# Antibody Fv designs against a bacterial MerR family transcriptional regulator

Target sequence: MSVIVKKLYYSISEVCEMTQLKQYVLRYWENEFDILQPSKNRSGNRIYTKEDIENILVIKRLLYDEKYTIEGAKKVLSEEESHATIQTETDTIQLFREIKSDIMSIIKDLK

Starting Fv, with heavy chain (HC) and light chain (LC) each numbered sequentially: VH: DVKLVESGGGLVKLGGSLKLSCAASGFFFGLHNMSWVRQTPEKRLELVATIFLVGNETYHPDTMKGRFTISRDNAKNTLYLQMSSLKSEDTALYYCARIPIGRTYVMNYWGQGTTLTVSS VL: DVVMTQTPLSLPVSLGDPASISCRSSQSLVNVYGDNALHWYLQKPGQSPKLLIYKASTRASGVPDKFSGSGSGTDFTLKISRVEAEDQGVYFCSQSITDNPTFGGGTKLEIK

Computed backbone of the complex, before any changes:
């Protein structure tokens, strides 16, 4: 059976136990990281989805295992989001840019 | 640049087994949920399996359950699909697909695919 | 399983004309975040599928603004304002409201 219980929502206490993080760390990361925006229930308590837990683990790996600063981790997450969507413009335009650059270099060398 | 390269496809007899591989590069492989998706000869797209970051949890549709196992090796940036008890309806082009970081479960990069043909 | 129904299955279009593709789901695709978990992919001849639009209306990076998605709940539309030769291929809608994403049967767009 997996470590993750089959629930729609998790409390901050459950998430802290699952991720091995302190509540104040999670609250601080919510202020710093755009990808971590958990909902609140009617009582104003934070509720976390599976996707929220996944995002917490990504941040934890960047900060703790890969040793990024907060700002460095934000930059990595922004760059990974950009790479997620770029596939569609790619090989032909890049090839033309490379060919143009090579031609301009050759022209300059003929001076 | 993000690159996904599937391999290991081929011709296999009914009831046989085969393991597919997907080599990933150009991104933090271990930070992404990953899927196998197949395209049948009728051009229909079907999820085969997903492996999640959380707890290495996996999902397999009921039709694949027990016969197919998704796994990953983050040190080698490689996704796997172990297939067994193969049936003729498993003949398809198998794609490796990446799911972006965040809260949107969408397949934003696909490899070129590897073909499995199951013969009687 | 969530059933995705696309219409039409074949869409011949004159060069420069608009095109419209419909996708209907067997249940609401509004997730816990209030987003529509409905996505569009384009598979050009001989290529793998590529993400075109996600969350019903958000264009993937590098996708021209001639592609637009609309709809909510169970009924969704992809529109192409002016069809060009490079727009030919098979368009698929897909849902991700559950861990089992399912795909529509595809719409083949061709220049007639």
């Amino acid at each position: 059976m997996s470590v993750i219980v089959k629930k729609l929502y998790y409390s901050i206490s459950e998430v802290c136990e699952m991720t091995q993080l302190k509540q104040y760390v999670l609250r601080y990361w919510e202020n710093e990281f755009d990808i971590l925006q958990p909902s609140k229930n009617r009582s104003g308590n934070r509720i976390y989805t599976k996707e929220d837990i996944e995002n917490i683990l990504v941040i934890k790996r960047l900060l703790y295992d890969e040793k990024y600063t907060i700002e460095g981790a934000k930059k990595v997450l922004s760059e990974e989001e950009s790479h997620a969507t770029i596939q569609t413009e790619t090989d032909t335009i890049q090839l033309f840019r490379e060919i143009k650059s090579d031609i301009m270099s050759i022209i300059k060398d003929l001076k | 640049d993000v690159k996904l390269v599937e391999s290991g496809g081929g011709l296999v007899k009914l009831g046989g087994s085969l393991k597919l591989s997907c080599a990933a590069s150009g991104f933090f492989f271990g930070l992404h949920n990953m899927s196998w998706v197949r395209q049948t000869p009728e051009k229909r797209l079907e999820l085969v399996a997903t492996i999640f970051l959380v707890g290495n949890e996996t999902y397999h549709p009921d039709t694949m359950k027990g016969r197919f196992t998704i796994s990953r090796d983050n040190a080698k940036n490689t996704l796997y699909l172990q297939m067994s008890s193969l049936k003729s309806e498993d003949t398809a082009l198998y794609y490796c697909a990446r799911i972006p970081i965040g809260r949107t479960y969408v397949m934003n990069y696909w490899g070129q695919g590897t073909t499995l043909t199951v013969s009687s | 399983d969530v059933v995705m129904t696309q219409t039409p299955l074949s869409l011949p279009v004159s060069l420069g004309d608009p095109a419209s593709i419909s996708c209907r789901s067997s249940q609401s695709l509004v997730n816990v975040y209030g987003d529509n978990a409905l996505h569009w992919y384009l598979q050009k001849p001989g290529q793998s599928p590529k993400l075109l639009i996600y969350k019903a209306s958000t264009r993937a990076s590098g996708v021209p603004d001639k592609f637009s998605g609309s709809g909510s709940g169970t009924d969704f539309t992809l529109k192409i304002s002016r069809v060009e030769a490079e727009d030919q291929g098979v368009y698929f809608c897909s849902q991700s409201i559950t861990d089992n994403p399912t795909f529509g049967g595809g719409t083949k767009l061709e220049i007639k």

All structures and binding outcomes here are predicted by computation, and none is measured.

## The CDR loops and the target's nonpolar patch

The first design is HC L31->N/F52->W/L53->F, and its predicted classification is affinity-reducing relative to the starting Fv, the initial baseline. Originally, HC L31 rests against target V58, R61 and L62, HC F52 meets target K50, and HC L53 grazes target E54, L57 and V58. The variant cannot be placed reliably. Lost nonpolar contact or crowding by larger rings could be responsible.

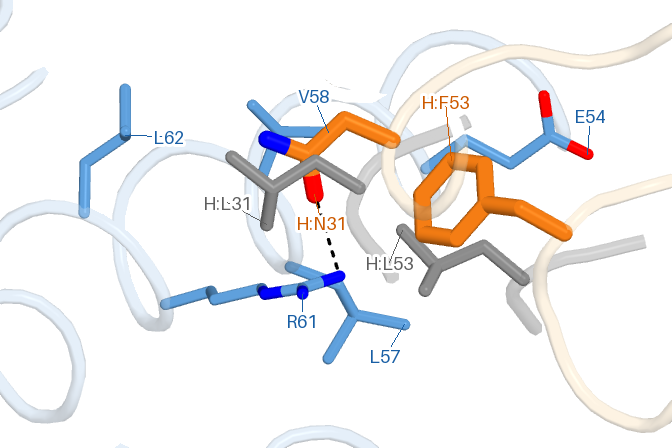
HC L31->N/L53->F near target E54, L57, V58, R61 and L62, with old side chains gray, new ones orange and target residues blue. Only one of the repeated predictions is pictured each time, with dashes for its possible hydrogen bonds; the discussion ignores those that don't recur across predictions.

The predicted binding outcome for HC I101->W, compared with the baseline, is a wash. Isoleucine contacts target V58, L77 and E80, while tryptophan contacts V58, V76 and L77. As the Fv shifts, HC F28 trades target V76 for L62 and E66, and HC L31 loses target L62. The gains and losses appear to cancel, and the mutation is not kept.

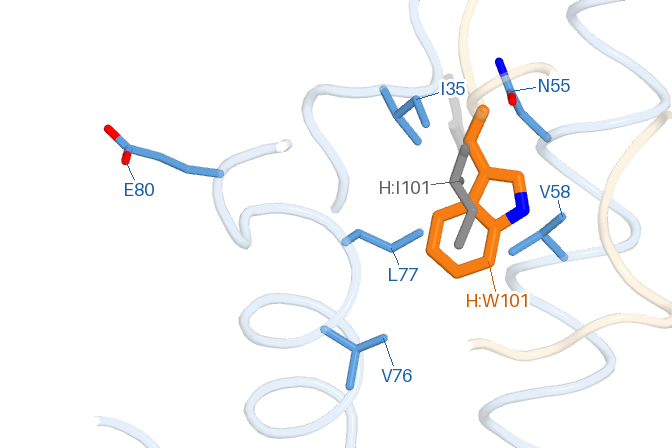
HC I101->W near target V58, V76, L77 and E80.

The HC F27->H/LC Y33->L variant looks, in prediction, like a far worse binder than the baseline. HC F27 only brushes target E80, but LC Y33 lies against target T49 and hydrogen-bonds to it, a bond that leucine's side chain cannot make. With no dependable model of the variant complex, that explanation is tentative.

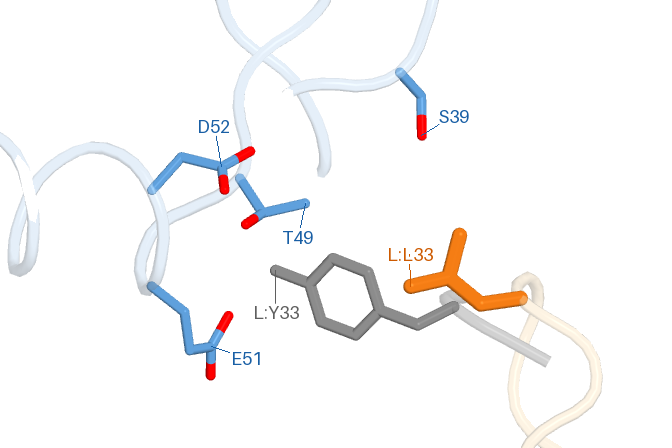
LC Y33->L, overlaid on the earlier design's pose, near target S39, T49, E51 and D52.

## Around target K50, E54 and E80

With HC Y105->R, the modelled hold of the binder on the target tightens. The tyrosine has no stable contact, whereas arginine forms salt bridges with target E51 and E54, which apparently outweigh the like charge of target K50 nearby. HC R103 also gains a salt bridge with target D52 and a hydrogen bond to the target Q37 backbone. This design becomes the baseline.

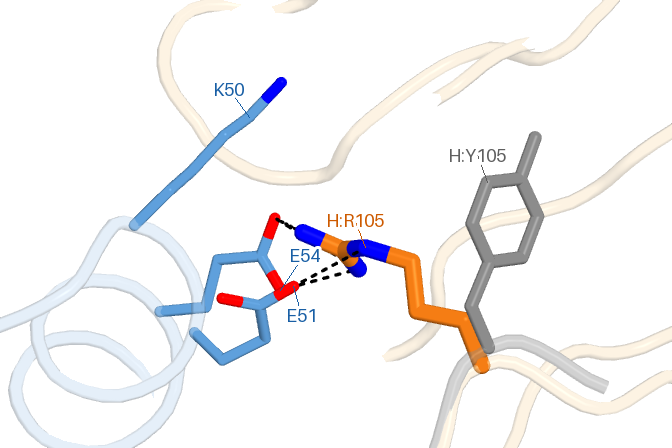
HC Y105->R near target K50, E51 and E54.

HC R98->Y/LC S61->G renders the binder less potent at binding the target, as predicted against that baseline. HC R98 gives up its salt bridge with target E80, and the tyrosine hydrogen-bonds to target H83 instead. LC G61 makes a backbone hydrogen bond with target T85, which serine only skimmed. The Fv moves, and HC F28 and L31 lose nonpolar contacts. The missing charge pair is a plausible cause, although neither mutation is tested alone.

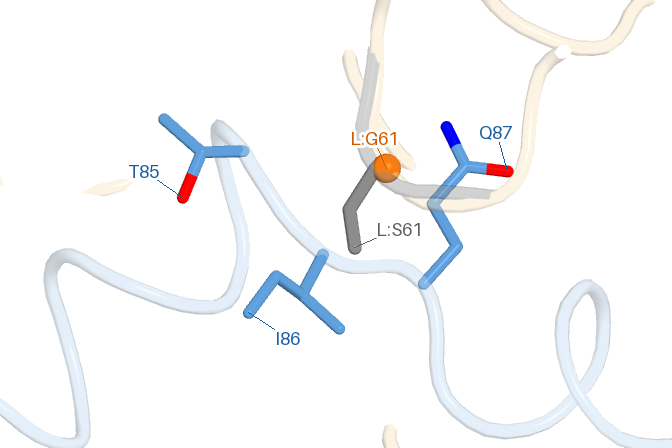
LC S61->G, with the old binder overlaid on the new pose, near target T85, I86 and Q87.

With HC V54->L/LC R59->F, predicted binding comes out stronger than for the baseline. HC V54 touches target E54 and L57, while the longer leucine reaches M18, K50 and L57 in a shifted pose. LC position 59 has no lasting contact in either form. Added nonpolar burial by leucine is the more visible explanation, but it is not isolated. Both mutations are carried forward.

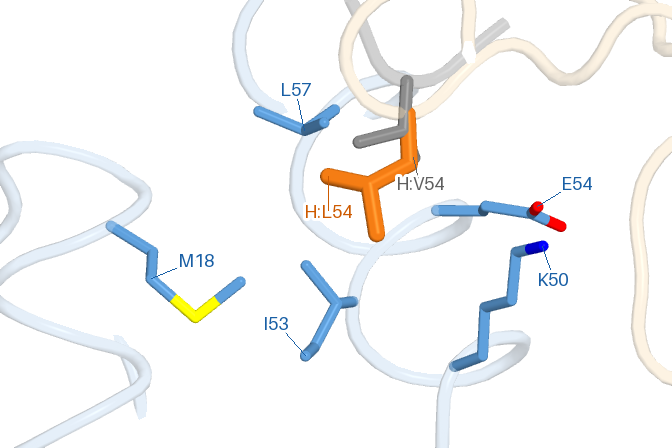
HC V54->L near target M18, K50, I53, E54 and L57.

## Nonpolar contacts and the edges of the site

For HC L31->V/Y109->L, the predicted classification is affinity-reducing. The shorter HC V31 retains target V58 but loses R61 and L62, and HC L109 lacks the tyrosine's contact with target H83. The salt bridge between HC R98 and target E80 also disappears, as does the contact of HC L54 with target M18. The cost may come from either substitution or from the resulting movement.

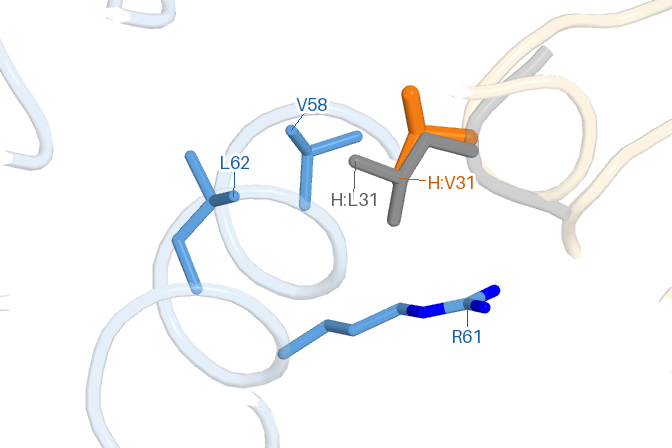
HC L31->V near target V58, R61 and L62.

The computed binding outcome for HC I101->L/LC Y54->W/F59->L is a large loss against the baseline. HC L101 keeps target V58 and E80 but no longer reaches L77. LC W54 loses the tyrosine's contact with target T85, and LC position 59 remains uninvolved. The Fv also shifts, breaking the salt bridge of HC R103 with target D52, so the damage appears spread across the site.

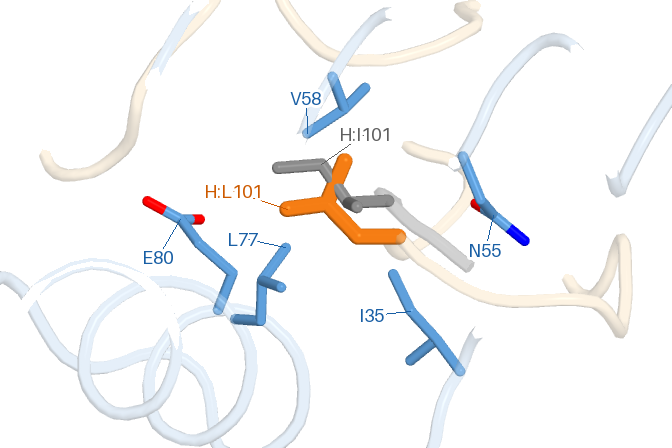
HC I101->L near target V58, L77 and E80.

The HC E57->Y variant is predicted to be a far worse binder than the baseline. Glutamate forms a salt bridge with target K50, whereas tyrosine simply lies against the lysine. In the altered pose, HC L31 loses target R61 and L62, and HC L54 loses target M18. A bulky ring in place of a polar partner for the lysine seems to disturb the wider fit.

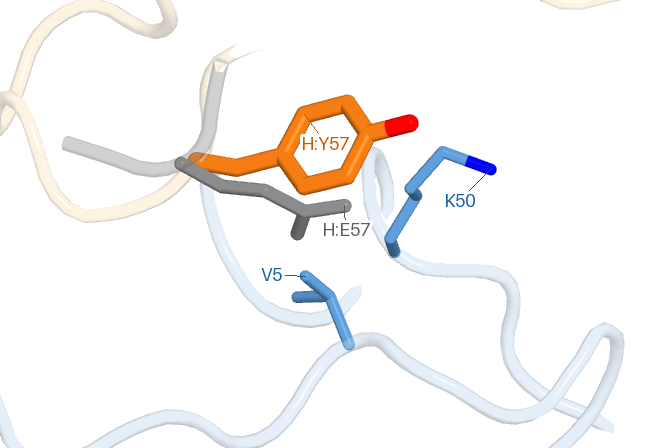
HC E57->Y, with the old binder overlaid on the new pose, near target V5 and K50.

With HC L53->I/I101->W/LC I97->L, the binder's predicted grip tightens. HC W101 adds target L62 and V76 to the isoleucine's V58, L77 and E80, while HC F28 again moves onto target L62 and E66. HC I53 keeps target E54 but drops L57 and R61, and LC position 97 makes no persistent contact. Because tryptophan alone was neutral earlier, any benefit from it probably depends on the surrounding mutations. This design is the new baseline.

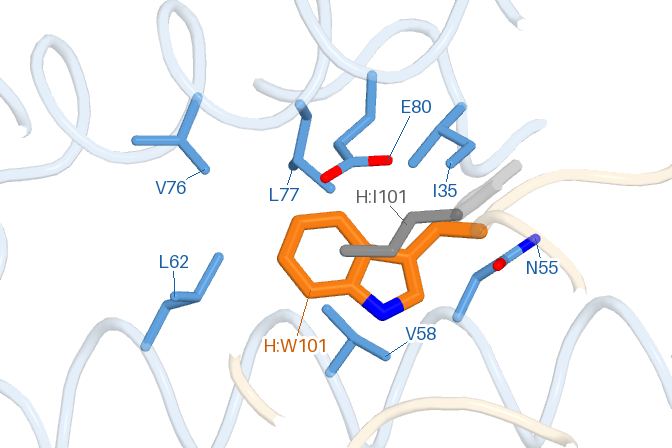
HC I101->W near target V58, L62, V76, L77 and E80.

## Heavy-chain contacts from target E51 to H83

HC G26->E/R105->L renders the binder much less potent in prediction. HC position 26 does not engage the target before or after. HC L105 loses the arginine's salt bridges with target E51 and E54 and only grazes E51, while LC Y33 loses its hydrogen bond to that residue. This fits a preference for positive charge at HC 105, though replacing the flexible glycine may also contribute.

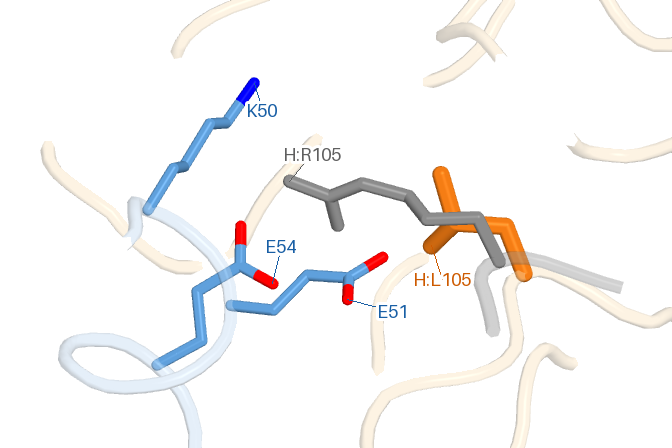
HC R105->L near target K50, E51 and E54.

With HC L31->V alone, computed binding comes out about equal to the baseline. Leucine now contacts only target R61, and valine does the same, although HC W101 loses target L62. There may be less for the shorter side chain to lose here than in its earlier, paired test. Leucine is retained.

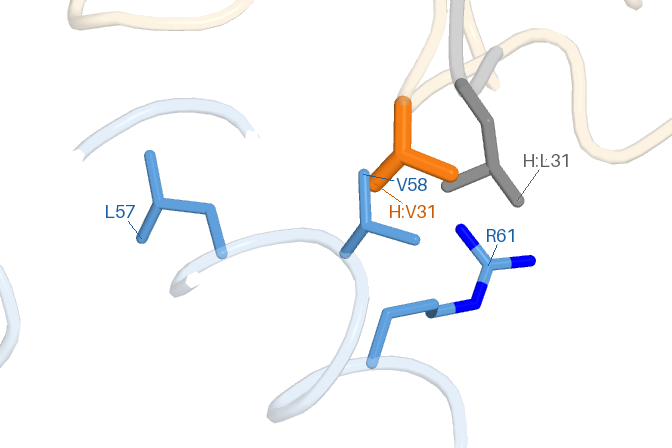
HC L31->V near target L57, V58 and R61.

The HC G55->N/N108->D mutant is classified by prediction as affinity-enhancing. HC position 55 has no steady partner in either form, and HC D108 touches target H83 more lightly than asparagine does. As the Fv resettles, HC L31 regains target L62, HC W101 loses it, and HC L54 picks up target L57. The mutated residues' own contacts do not explain the gain. Both mutations join the baseline.

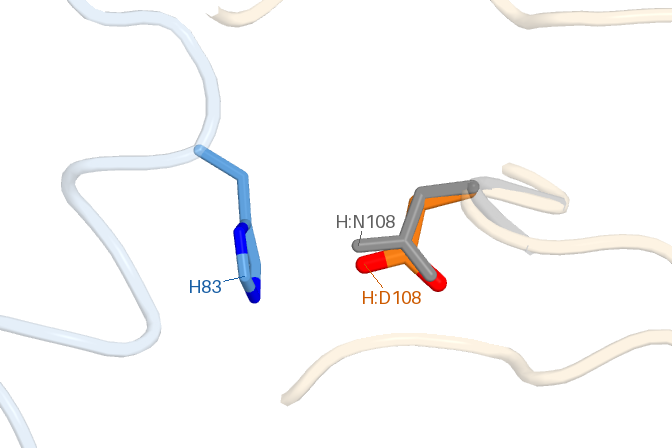
HC N108->D, with the old binder overlaid on the new pose, near target H83.

## Polar partners and aromatic contacts

For HC E57->Q, the expected binding outcome relative to the baseline is a wash. A hydrogen bond to target K50 replaces the salt bridge. Taken with the tyrosine result, this suggests that a glutamate-sized polar partner matters more than the charge itself. Glutamate stays.

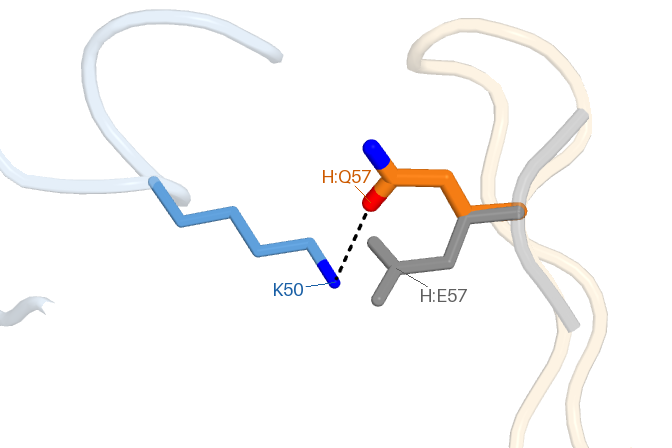
HC E57->Q beside target K50.

The LC Y33->L/Y54->M variant looks like a far worse binder than the baseline when modelled. LC Y33 hydrogen-bonds to target T49 and E51, whereas leucine merely brushes target S39. LC position 54 has no stable contact in either design. Both variants containing LC L33 fare badly, which implicates the tyrosine, although each carries a second mutation.

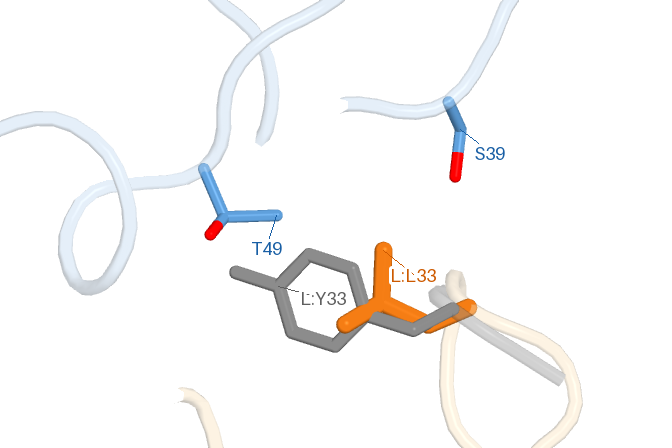
LC Y33->L, with the old binder overlaid on the new pose, near target S39 and T49.

With HC D108->E, the predicted hold on the target is essentially unchanged. Aspartate's faint contact with target H83 disappears, and glutamate finds no regular partner. Direct contact at this position seems to contribute little, and aspartate is kept.

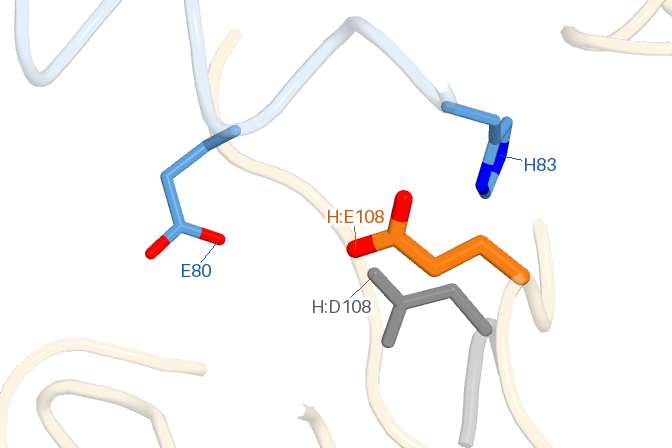
HC D108->E near target E80 and H83.

HC F52->G/I53->F/W101->I renders the binder far less potent, according to the prediction. Glycine removes the ring that lies against target K50. HC F53 adds target V58 to its E54 contact, but HC I101 gives up target V76 and L77, and HC L54 loses target M18 and I53. Reduced nonpolar contact in several places probably accounts for the decline, and the baseline stands.

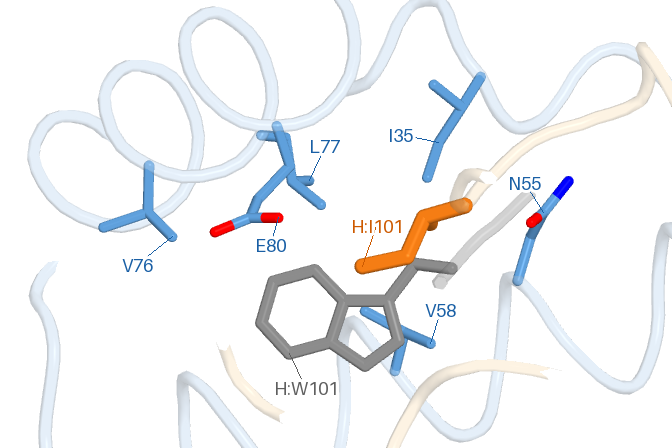
HC W101->I near target V58, V76, L77 and E80.

## The complete interface

The best design carries HC L53->I/V54->L/G55->N/I101->W/Y105->R/N108->D and LC R59->F/I97->L. It is predicted to bind far better than the starting Fv, with a confidently modelled interface.

Final sequence: VH: DVKLVESGGGLVKLGGSLKLSCAASGFFFGLHNMSWVRQTPEKRLELVATIFILNNETYHPDTMKGRFTISRDNAKNTLYLQMSSLKSEDTALYYCARIPWGRTRVMDYWGQGTTLTVSS VL: DVVMTQTPLSLPVSLGDPASISCRSSQSLVNVYGDNALHWYLQKPGQSPKLLIYKASTFASGVPDKFSGSGSGTDFTLKISRVEAEDQGVYFCSQSLTDNPTFGGGTKLEIK

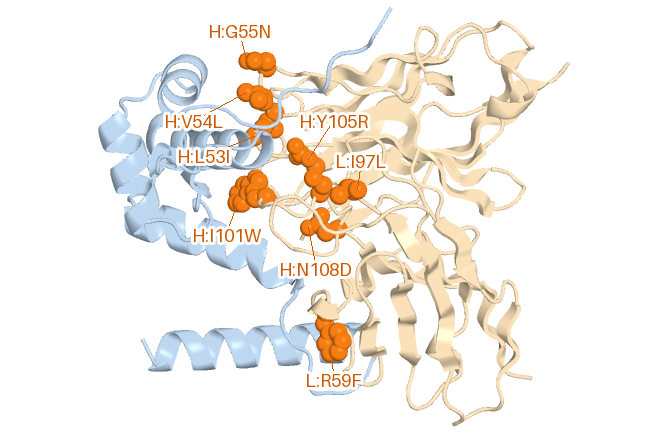
The whole final complex, with the target pale blue, the binder pale orange and the side chains that differ from the start shown as orange spheres.

The predictions favor positive charge opposite the target's acidic residues. HC R105, the only single mutation to give a predicted gain, pairs with target E51 and E54, while HC R103 pairs with target D52 and HC R98 with target E80. Target K50 is suited by glutamate or glutamine at HC 57, alongside the ring of HC F52. Target T49 and E51 are suited by the hydrogen-bonding tyrosine at LC 33.

The favored designs also cover the target's nonpolar surface. HC W101 spans target V58, V76 and L77, HC F28 and L31 meet target L62, and HC L54 reaches target M18, I53 and L57. These contacts shift together, so the value of any one depends on its neighbors.

The clearest substitution to avoid is tyrosine at HC 57. Evidence from combined mutations also argues against removing the arginines at HC 98 and 105, replacing HC F52 or LC Y33, and placing phenylalanine at HC 53.